# Side-chain replacements in a nanobody directed at excinuclease ABC subunit C

Target sequence: MYFVYVLQSQKDGIIHIGSTGNVEKRLLAHNAGKVSYTKHKKPWQLIYREEVRDKHRAFSLERFYKTPQGQSILKKKIESKSQA

Starting nanobody sequence: QVQLVESGGGSVQAGGSLRLSCVASGDVDSINIVGWFRQAPGKEREGVAALFKVFRSTYYADSVKGRFTVSLDNAKNTVYLQMNSLKPEDTALYYCAARLGLLGHPLSPDEYDYWGQGTQVTVSA

Predicted complex (target, then binder):
Amino acid sequence: MYFVYVLQSQKDGIIHIGSTGNVEKRLLAHNAGKVSYTKHKKPWQLIYREEVRDKHRAFSLERFYKTPQGQSILKKKIESKSQA
Amino acid sequence: QVQLVESGGGSVQAGGSLRLSCVASGDVDSINIVGWFRQAPGKEREGVAALFKVFRSTYYADSVKGRFTVSLDNAKNTVYLQMNSLKPEDTALYYCAARLGLLGHPLSPDEYDYWGQGTQVTVSA
């Protein structure tokens, strides 16, 4: 079981999209400064996550969400969740 | 195509408040981020605040944090900038801008696709 997640830097507002098998552990690693390309923008807040069935599909979805077409789909998914 | 119209600018004394409005029309569903920018005479345009529409998350420049609040009325396609505890250094032409892309720095003006005409805010000592 894997996840695609979205973080927002509380330092400069930049969005980071990633994938992981464990969102809680990955967020702690980002905020502990253990991820080199995100350490200078900590602290990070988790603002979205989505379950994906395996690592390969999660990585493919992460790459898709980094495209304009993928961001349109992501927006619609989040909007349907927030209706609850 | 997106059109943005700002309103609510004016003159106030230091310590006062103003609320700016930005009404979006056209292809508003394509917008991911709405930003507020300002430009004082002789200075470069600078980012003030950004709203990430779908996440309902916000980001503020350090100079306005705690004093300014951005909010969205999605039914009216209107973004507000509530400006409290205004200072003379807040005097500027304020712009609303819309951004289609989600990635990159939220207060980088080069990343914004559509711009309003601006509304003047003047704060006297």
């Amino acid at each position: 079981m894997y996840f695609v997640y979205v973080l927002q830097s509380q330092k400069d507002g930049i969005i980071h999209i990633g994938s992981t098998g464990n969102v809680e552990k990955r967020l702690l690693a980002h905020n502990a400064g253990k991820v080199s390309y995100t350490k200078h923008k900590k602290p990070w807040q988790l603002i979205y996550r989505e379950e994906v069935r395996d690592k390969h599909r999660a990585f493919s979805l992460e790459r898709f969400y980094k495209t304009p077409q993928g961001q349109s789909i992501l927006k619609k998914k989040i909007e349907s969740k927030s209706q609850a | 195509q997106v059109q943005l119209v700002e309103s609510g600018g004016g003159s106030v004394q230091a310590g006062g408040s103003l609320r700016l409005s930005c009404v979006a029309s056209g292809d508003v569903d394509s917008i991911n981020i709405v930003g507020w920018f300002r430009q004082a005479p002789g200075k470069e345009r600078e980012g003030v605040a950004a709203l990430f529409k779908v996440f309902r998350s916000t980001y503020y420049a350090d100079s306005v944090k705690g004093r300014f609040t951005v909010s969205l009325d999605n039914a009216k396609n209107t973004v507000y900038l509530q400006m409290n505890s205004l200072k003379p250094e807040d005097t500027a032409l304020y712009y609303c801008a819309a951004r289609l892309g989600l990635l990159g720095h939220p207060l980088s003006p080069d990343e914004y696709d559509y711009w309003g005409q601006g509304t003047q805010v003047t704060v006297s000592a």

The target is excinuclease ABC subunit C from Candidatus Giovannonibacteria, possibly a single domain of it. The site spans strands bearing Val6, Gln8, Gly13 to Ile15, Ile17 and Ile47, a loop containing Lys11 and Asp12, and a helical region bearing Lys66, Gln71, Lys75 and Ile78. All structures and effects described here are computed predictions, not measurements.

Residues are numbered sequentially along each chain, not by an antibody scheme. Every replacement is in the binder, and each variant is compared with the parent sequence, the best design so far.

## Glycine in place of Phe55, valine in place of Leu100

Phe55 in CDR2 rests against target Val6, Ile47 and Ile78, while Leu100 in CDR3 only grazes target Gln71. Given these replacements, the model expects greatly diminished binding, and the parent stays. No reliable pose emerges. Glycine probably leaves a hydrophobic patch uncovered, although the two changes are not separated.

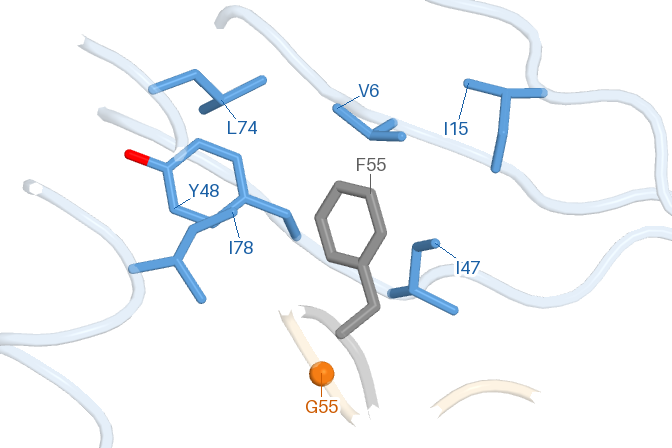
Glycine in place of Phe55, laid onto the parent's pose near target Val6, Ile47 and Ile78, with the old side chain gray, the new one orange and target residues blue. The close-ups each come from a single predicted structure, whose polar contacts are dashed; the text goes by what most predictions agree on, which may be fewer bonds.

## Leucine in place of Tyr59, tyrosines in place of Gly101 and Leu102

Tyr59 in CDR2 hydrogen-bonds to the backbone of target Lys11 and lies against Asp12 and Gly13. In CDR3, Gly101 brushes target Gln71, and Leu102 contacts Ile15 and Gln71, with a backbone hydrogen bond to the latter. The modeled combination appears to impair binding and is dropped. Its placement is uncertain, but leucine lacks tyrosine's hydroxyl, and two new rings may crowd CDR3.

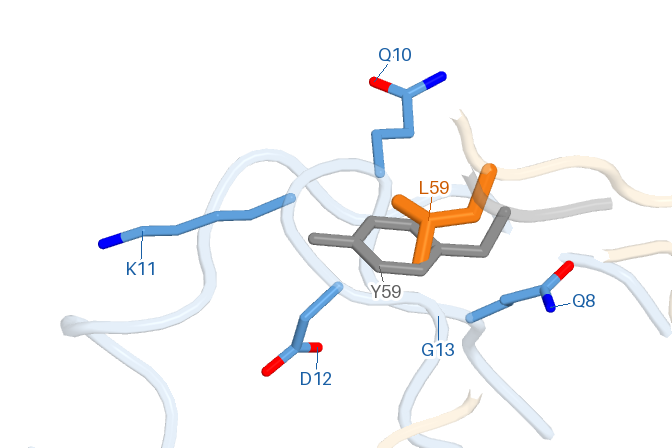
Leucine in place of Tyr59, with target Lys11, Asp12 and Gly13.

## Valine in place of Asp29, glutamine in place of Pro106

Asp29 in CDR1 makes a backbone hydrogen bond to target Lys75, and Pro106 in CDR3 sits against target Asp12, Gly13 and Ile14. For this variant, predicted binding strength shrinks, so the parent is kept. The model finds no dependable pose. Losing proline may loosen CDR3, and valine removes a negative charge near the lysine.

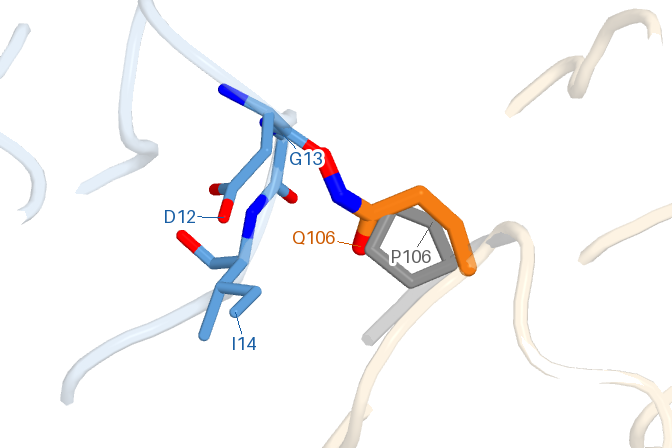
Glutamine in place of Pro106, with target Asp12, Gly13 and Ile14.

## Tyrosine in place of Phe52, leucine in place of Ser57, glycine in place of Asp110

In CDR2, Phe52 contacts target Ile15, and Ser57 hydrogen-bonds to target Gln8. Asp110 in CDR3 has no lasting target contact. The replacements leave the nanobody a stronger predicted binder, and all three enter the parent sequence.

Tyr52 keeps the Ile15 contact and adds a hydrogen bond to the backbone of target Gly13. Leu57 trades a hydrogen bond for packing against target Gln8 and Ile47, while Gly110 makes no steady contact. Either CDR2 change could plausibly explain the gain.

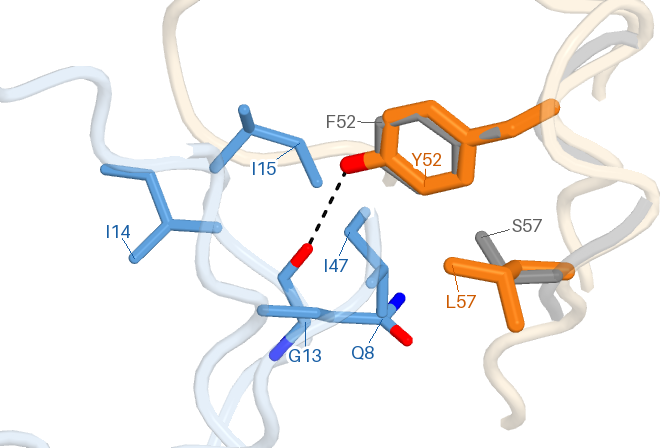
Tyrosine in place of Phe52 and leucine in place of Ser57, with target Gln8, Gly13, Ile15 and Ile47.

## Aspartate in place of Ile31, methionine in place of Tyr52, phenylalanine in place of His105

Ile31 in CDR1 forms a backbone hydrogen bond to target Lys75, and Tyr52 engages target Gly13 and Ile15. His105 in CDR3 lies against target Asp12 and hydrogen-bonds to its backbone. Binding is expected to be sharply diminished, and the parent stands. Without a credible pose the cause is unclear, though flexible methionine may cover Ile15 less well than a ring does.

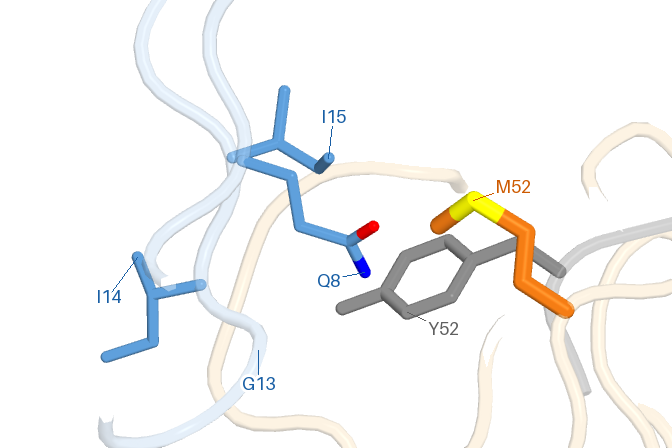
Methionine in place of Tyr52, with target Gly13, Ile14 and Ile15.

## Isoleucine in place of Phe55

Phe55 covers target Val6, Ile47 and Ile78. This single modeled replacement appears to impair binding severely and is discarded. No trustworthy pose results. Hydrophobicity alone seems insufficient here: a short, branched side chain probably cannot span the patch as the flat ring does.

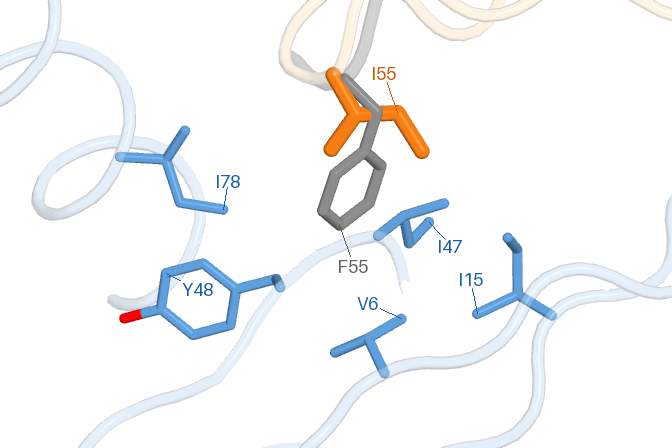
Isoleucine in place of Phe55, laid onto the parent's pose near target Val6, Ile47 and Ile78.

## Phenylalanine in place of Asn32, leucine in place of His105

Asn32 in CDR1 scarcely reaches target Gln71 and Lys75, while His105 contacts and hydrogen-bonds to target Asp12. Predicted binding strength grows substantially, and this variant becomes the parent sequence.

Phe32 lies against target Gln71 and Lys75, whose side chains offer methylene groups for a ring to cover. Leu105 gives up the hydrogen bond but contacts target Asp12 and Ile14. Binder Ile31 loses its hydrogen bond to target Lys75, and binder Lys53 no longer sits close to that like charge. Added nonpolar contact and reduced repulsion may both contribute.

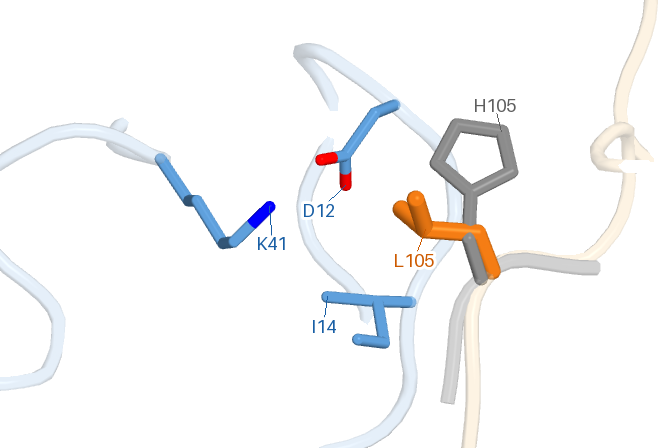
Leucine in place of His105, with target Asp12, Ile14 and Lys41.

## Arginine in place of Tyr52, phenylalanine in place of Leu57

Tyr52 engages target Gly13 and Ile15, and Leu57 rests on target Gln8 and Ile47. The pair leaves the nanobody a much weaker predicted binder, so neither is retained. The complex cannot be placed confidently. A charge beside Ile15, extra bulk at position 57, or both could be responsible.

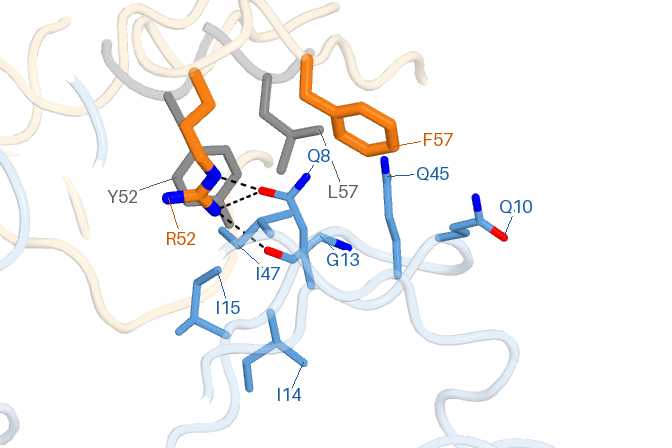
Arginine in place of Tyr52 and phenylalanine in place of Leu57, with target Gln8, Gly13, Ile15 and Ile47.

## Tryptophan in place of Val54, serine in place of Leu102

Val54 in CDR2 sits against target Lys75 and Ile78, and Leu102 contacts target Ile15 and Gln71. The model expects greatly diminished binding, and the parent is unchanged. No convincing pose is found. Tryptophan may be too large against the helix, while serine gives up nonpolar surface.

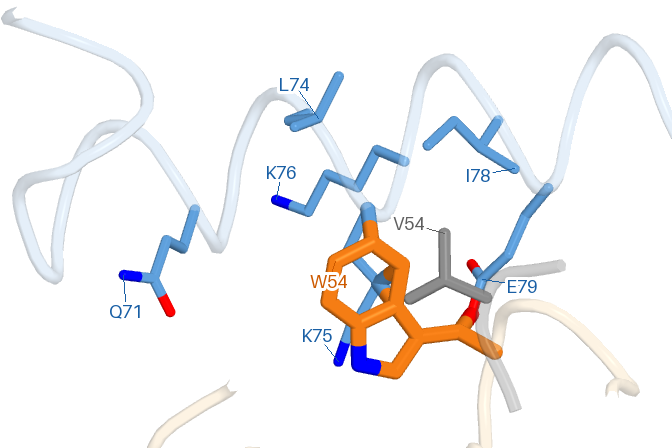
Tryptophan in place of Val54, with target Lys75, Ile78 and Glu79.

## Arginine in place of Tyr52, leucine in place of Gly104

Tyr52 bridges target Gly13 and Ile15, while Gly104 in CDR3 just brushes target Ile14. This modeled pair appears to impair binding heavily and is set aside. The pose is again unresolved. Both variants with Arg52 fare badly, which casts suspicion on it, although leucine might also distort the loop at position 104.

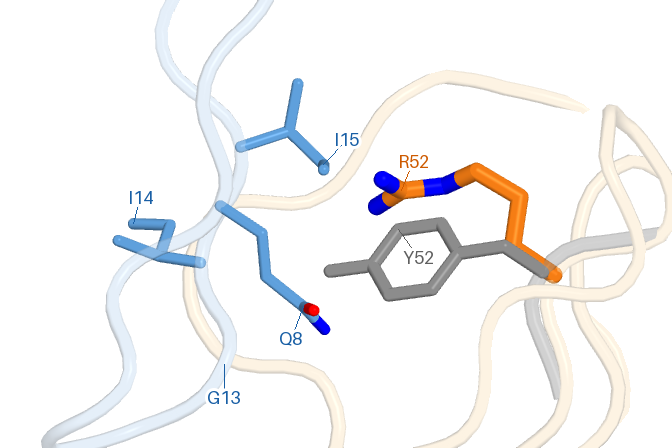
Arginine in place of Tyr52, laid onto the parent's pose near target Gly13, Ile14 and Ile15.

## Phenylalanine in place of Leu57, lysine in place of Thr58, asparagine in place of Gly104

Leu57 contacts target Gln8 and Ile47. Thr58 in CDR2 and Gly104 only graze target Gln8 and Ile14, respectively. Computed binding strength shrinks steeply, and the parent remains.

Phe57 leaves target Ile47 and lies against Gln8, Gln10, Asp12 and Gly13. Lys58 makes no steady contact, and Asn104 only marginal ones. Binder Tyr52 gains packing on target Gly13, but Phe55 loses target Val6, Leu103 loses target Ile15, and Tyr59 loses its bond to target Lys11. The larger ring may shift the whole interface, though it is not tested alone.

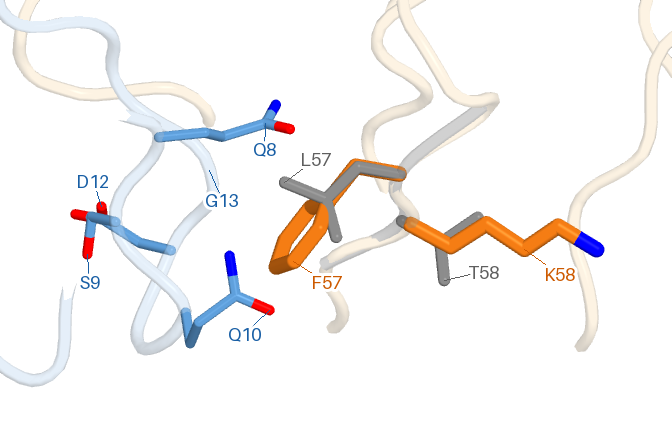
Phenylalanine in place of Leu57 and lysine in place of Thr58, with the parent laid onto the new pose near target Gln8, Gln10, Asp12 and Gly13.

## Asparagine in place of Phe32, threonine in place of Leu105

Phe32 covers target Gln71 and Lys75, and Leu105 covers target Asp12 and Ile14. These replacements leave a far weaker predicted binder and are not adopted. Both smaller, polar residues hardly reach those partners. This supports a role for nonpolar bulk at these positions, without showing which matters more.

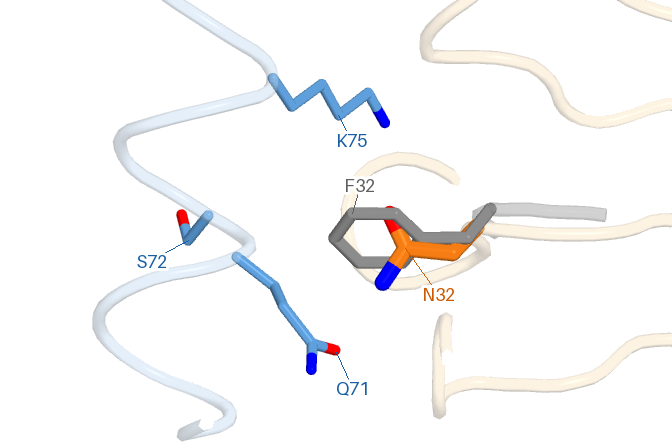
Asparagine in place of Phe32, with target Gln71, Ser72 and Lys75.

## Phenylalanine in place of Tyr52

Tyr52 rests on target Ile15 and hydrogen-bonds to the backbone of Gly13. Given phenylalanine, the model expects essentially unaltered binding, and the parent keeps tyrosine.

Phe52 retains the Ile15 contact without the hydrogen bond, while binder Tyr59 gains a bond to the backbone of target Asp12. The hydroxyl at position 52 thus seems dispensable, which hints that the earlier gain owes more to Leu57.

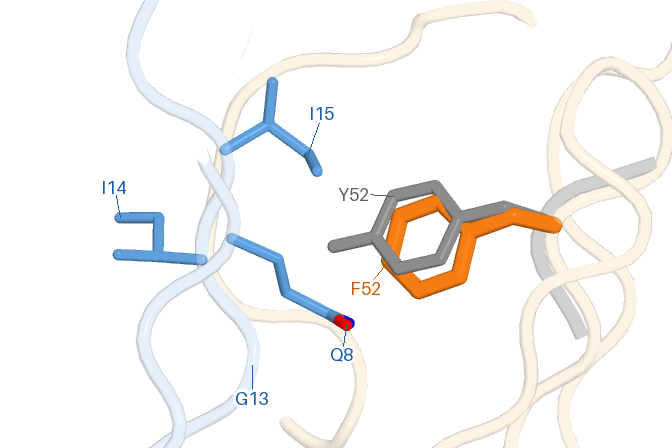
Phenylalanine in place of Tyr52, with target Gly13, Ile14 and Ile15.

## Leucine in place of Ile31, histidine in place of Tyr52

Ile31 now only brushes target Lys75, while Tyr52 engages target Gly13 and Ile15. The modeled pair appears to impair binding greatly and is dropped.

Leu31 stays peripheral. His52 contacts target Ile15 without bonding to Gly13, and binder Tyr59 again bonds to target Asp12. These contacts resemble those with Phe52 and do not explain the loss. Histidine's smaller, more polar ring may suit Ile15 poorly, or Leu31 may disturb CDR1.

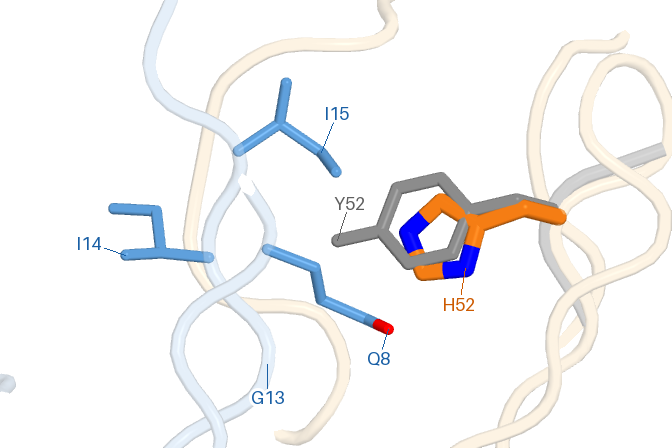
Histidine in place of Tyr52, with target Gly13, Ile14 and Ile15.

## Aspartate in place of Tyr59, phenylalanine in place of Leu102, tyrosine in place of Leu105

Tyr59 engages target Lys11 to Gly13, Leu102 contacts target Ile15 and Gln71, and Leu105 contacts target Asp12 and Ile14. Predicted binding strength shrinks markedly, leaving the parent in place. No reliable pose is obtained. Aspartate may repel target Asp12, and the rings may overfill spaces suited to leucine.

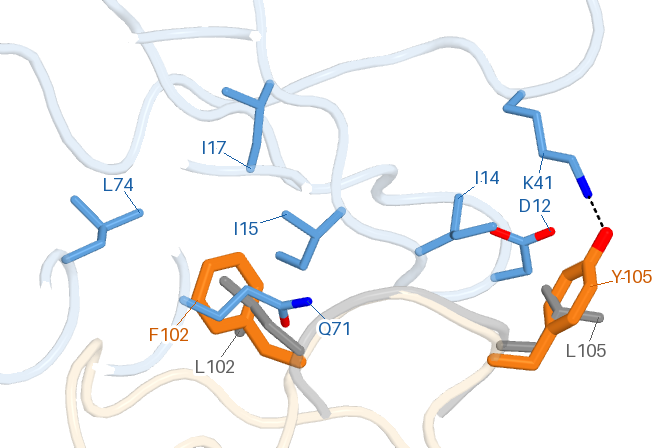
Phenylalanine in place of Leu102 and tyrosine in place of Leu105, with target Asp12, Ile14, Ile15 and Gln71.

## Isoleucine in place of Leu57

Leu57 lies against target Gln8 and Ile47. Its isomer leaves the nanobody a stronger predicted binder and is carried forward.

Ile57 keeps both contacts. Binder Thr58 gains a backbone hydrogen bond to target Gln8, while binder Leu103 loses contact with target Ile15. Isoleucine favors an extended backbone, which may position Thr58 for the new bond.

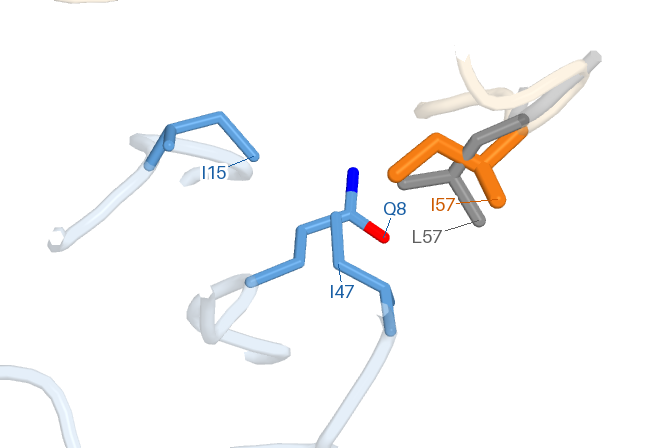
Isoleucine in place of Leu57, with target Gln8, Ile15 and Ile47.

## The resulting design

The best design carries Phe32, Tyr52, Ile57, Leu105 and Gly110. Its interface is confidently modeled, and its predicted binding is far stronger than that of the starting nanobody.

Final sequence: QVQLVESGGGSVQAGGSLRLSCVASGDVDSIFIVGWFRQAPGKEREGVAALYKVFRITYYADSVKGRFTVSLDNAKNTVYLQMNSLKPEDTALYYCAARLGLLGLPLSPGEYDYWGQGTQVTVSA

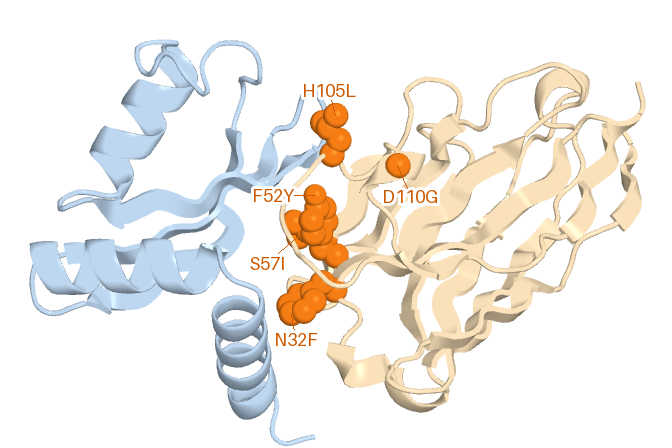
The final complex, with the target pale blue, the binder pale orange and side chains that differ from the start as orange spheres.

## What the predictions favor at this site

The predictions favor a largely nonpolar binder surface, edged by hydrogen bonds involving backbone atoms. In CDR2, they favor phenylalanine at 55 over target Val6, Ile47, Tyr48 and Ile78, tyrosine or phenylalanine at 52 against target Ile15, and isoleucine over leucine at 57 beside target Gln8 and Ile47. These preferences have support from single replacements.

Evidence elsewhere comes from combined changes. It favors Phe32 against target Gln71 and Lys75, together with Leu105 against target Asp12 and Ile14. It also supports keeping binder Asp29, Val54 and Leu102 at the helical region, and Tyr59 and Pro106 at the target's Lys11 to Gly13 stretch. Binder Leu103, which contacts target Ile17 and Lys66, is untested.

The clearest change to avoid is a smaller side chain in place of Phe55. Variants with arginine, methionine or histidine at 52, phenylalanine at 57, or a side chain at 104 also have much weaker predicted binding, although each includes other replacements.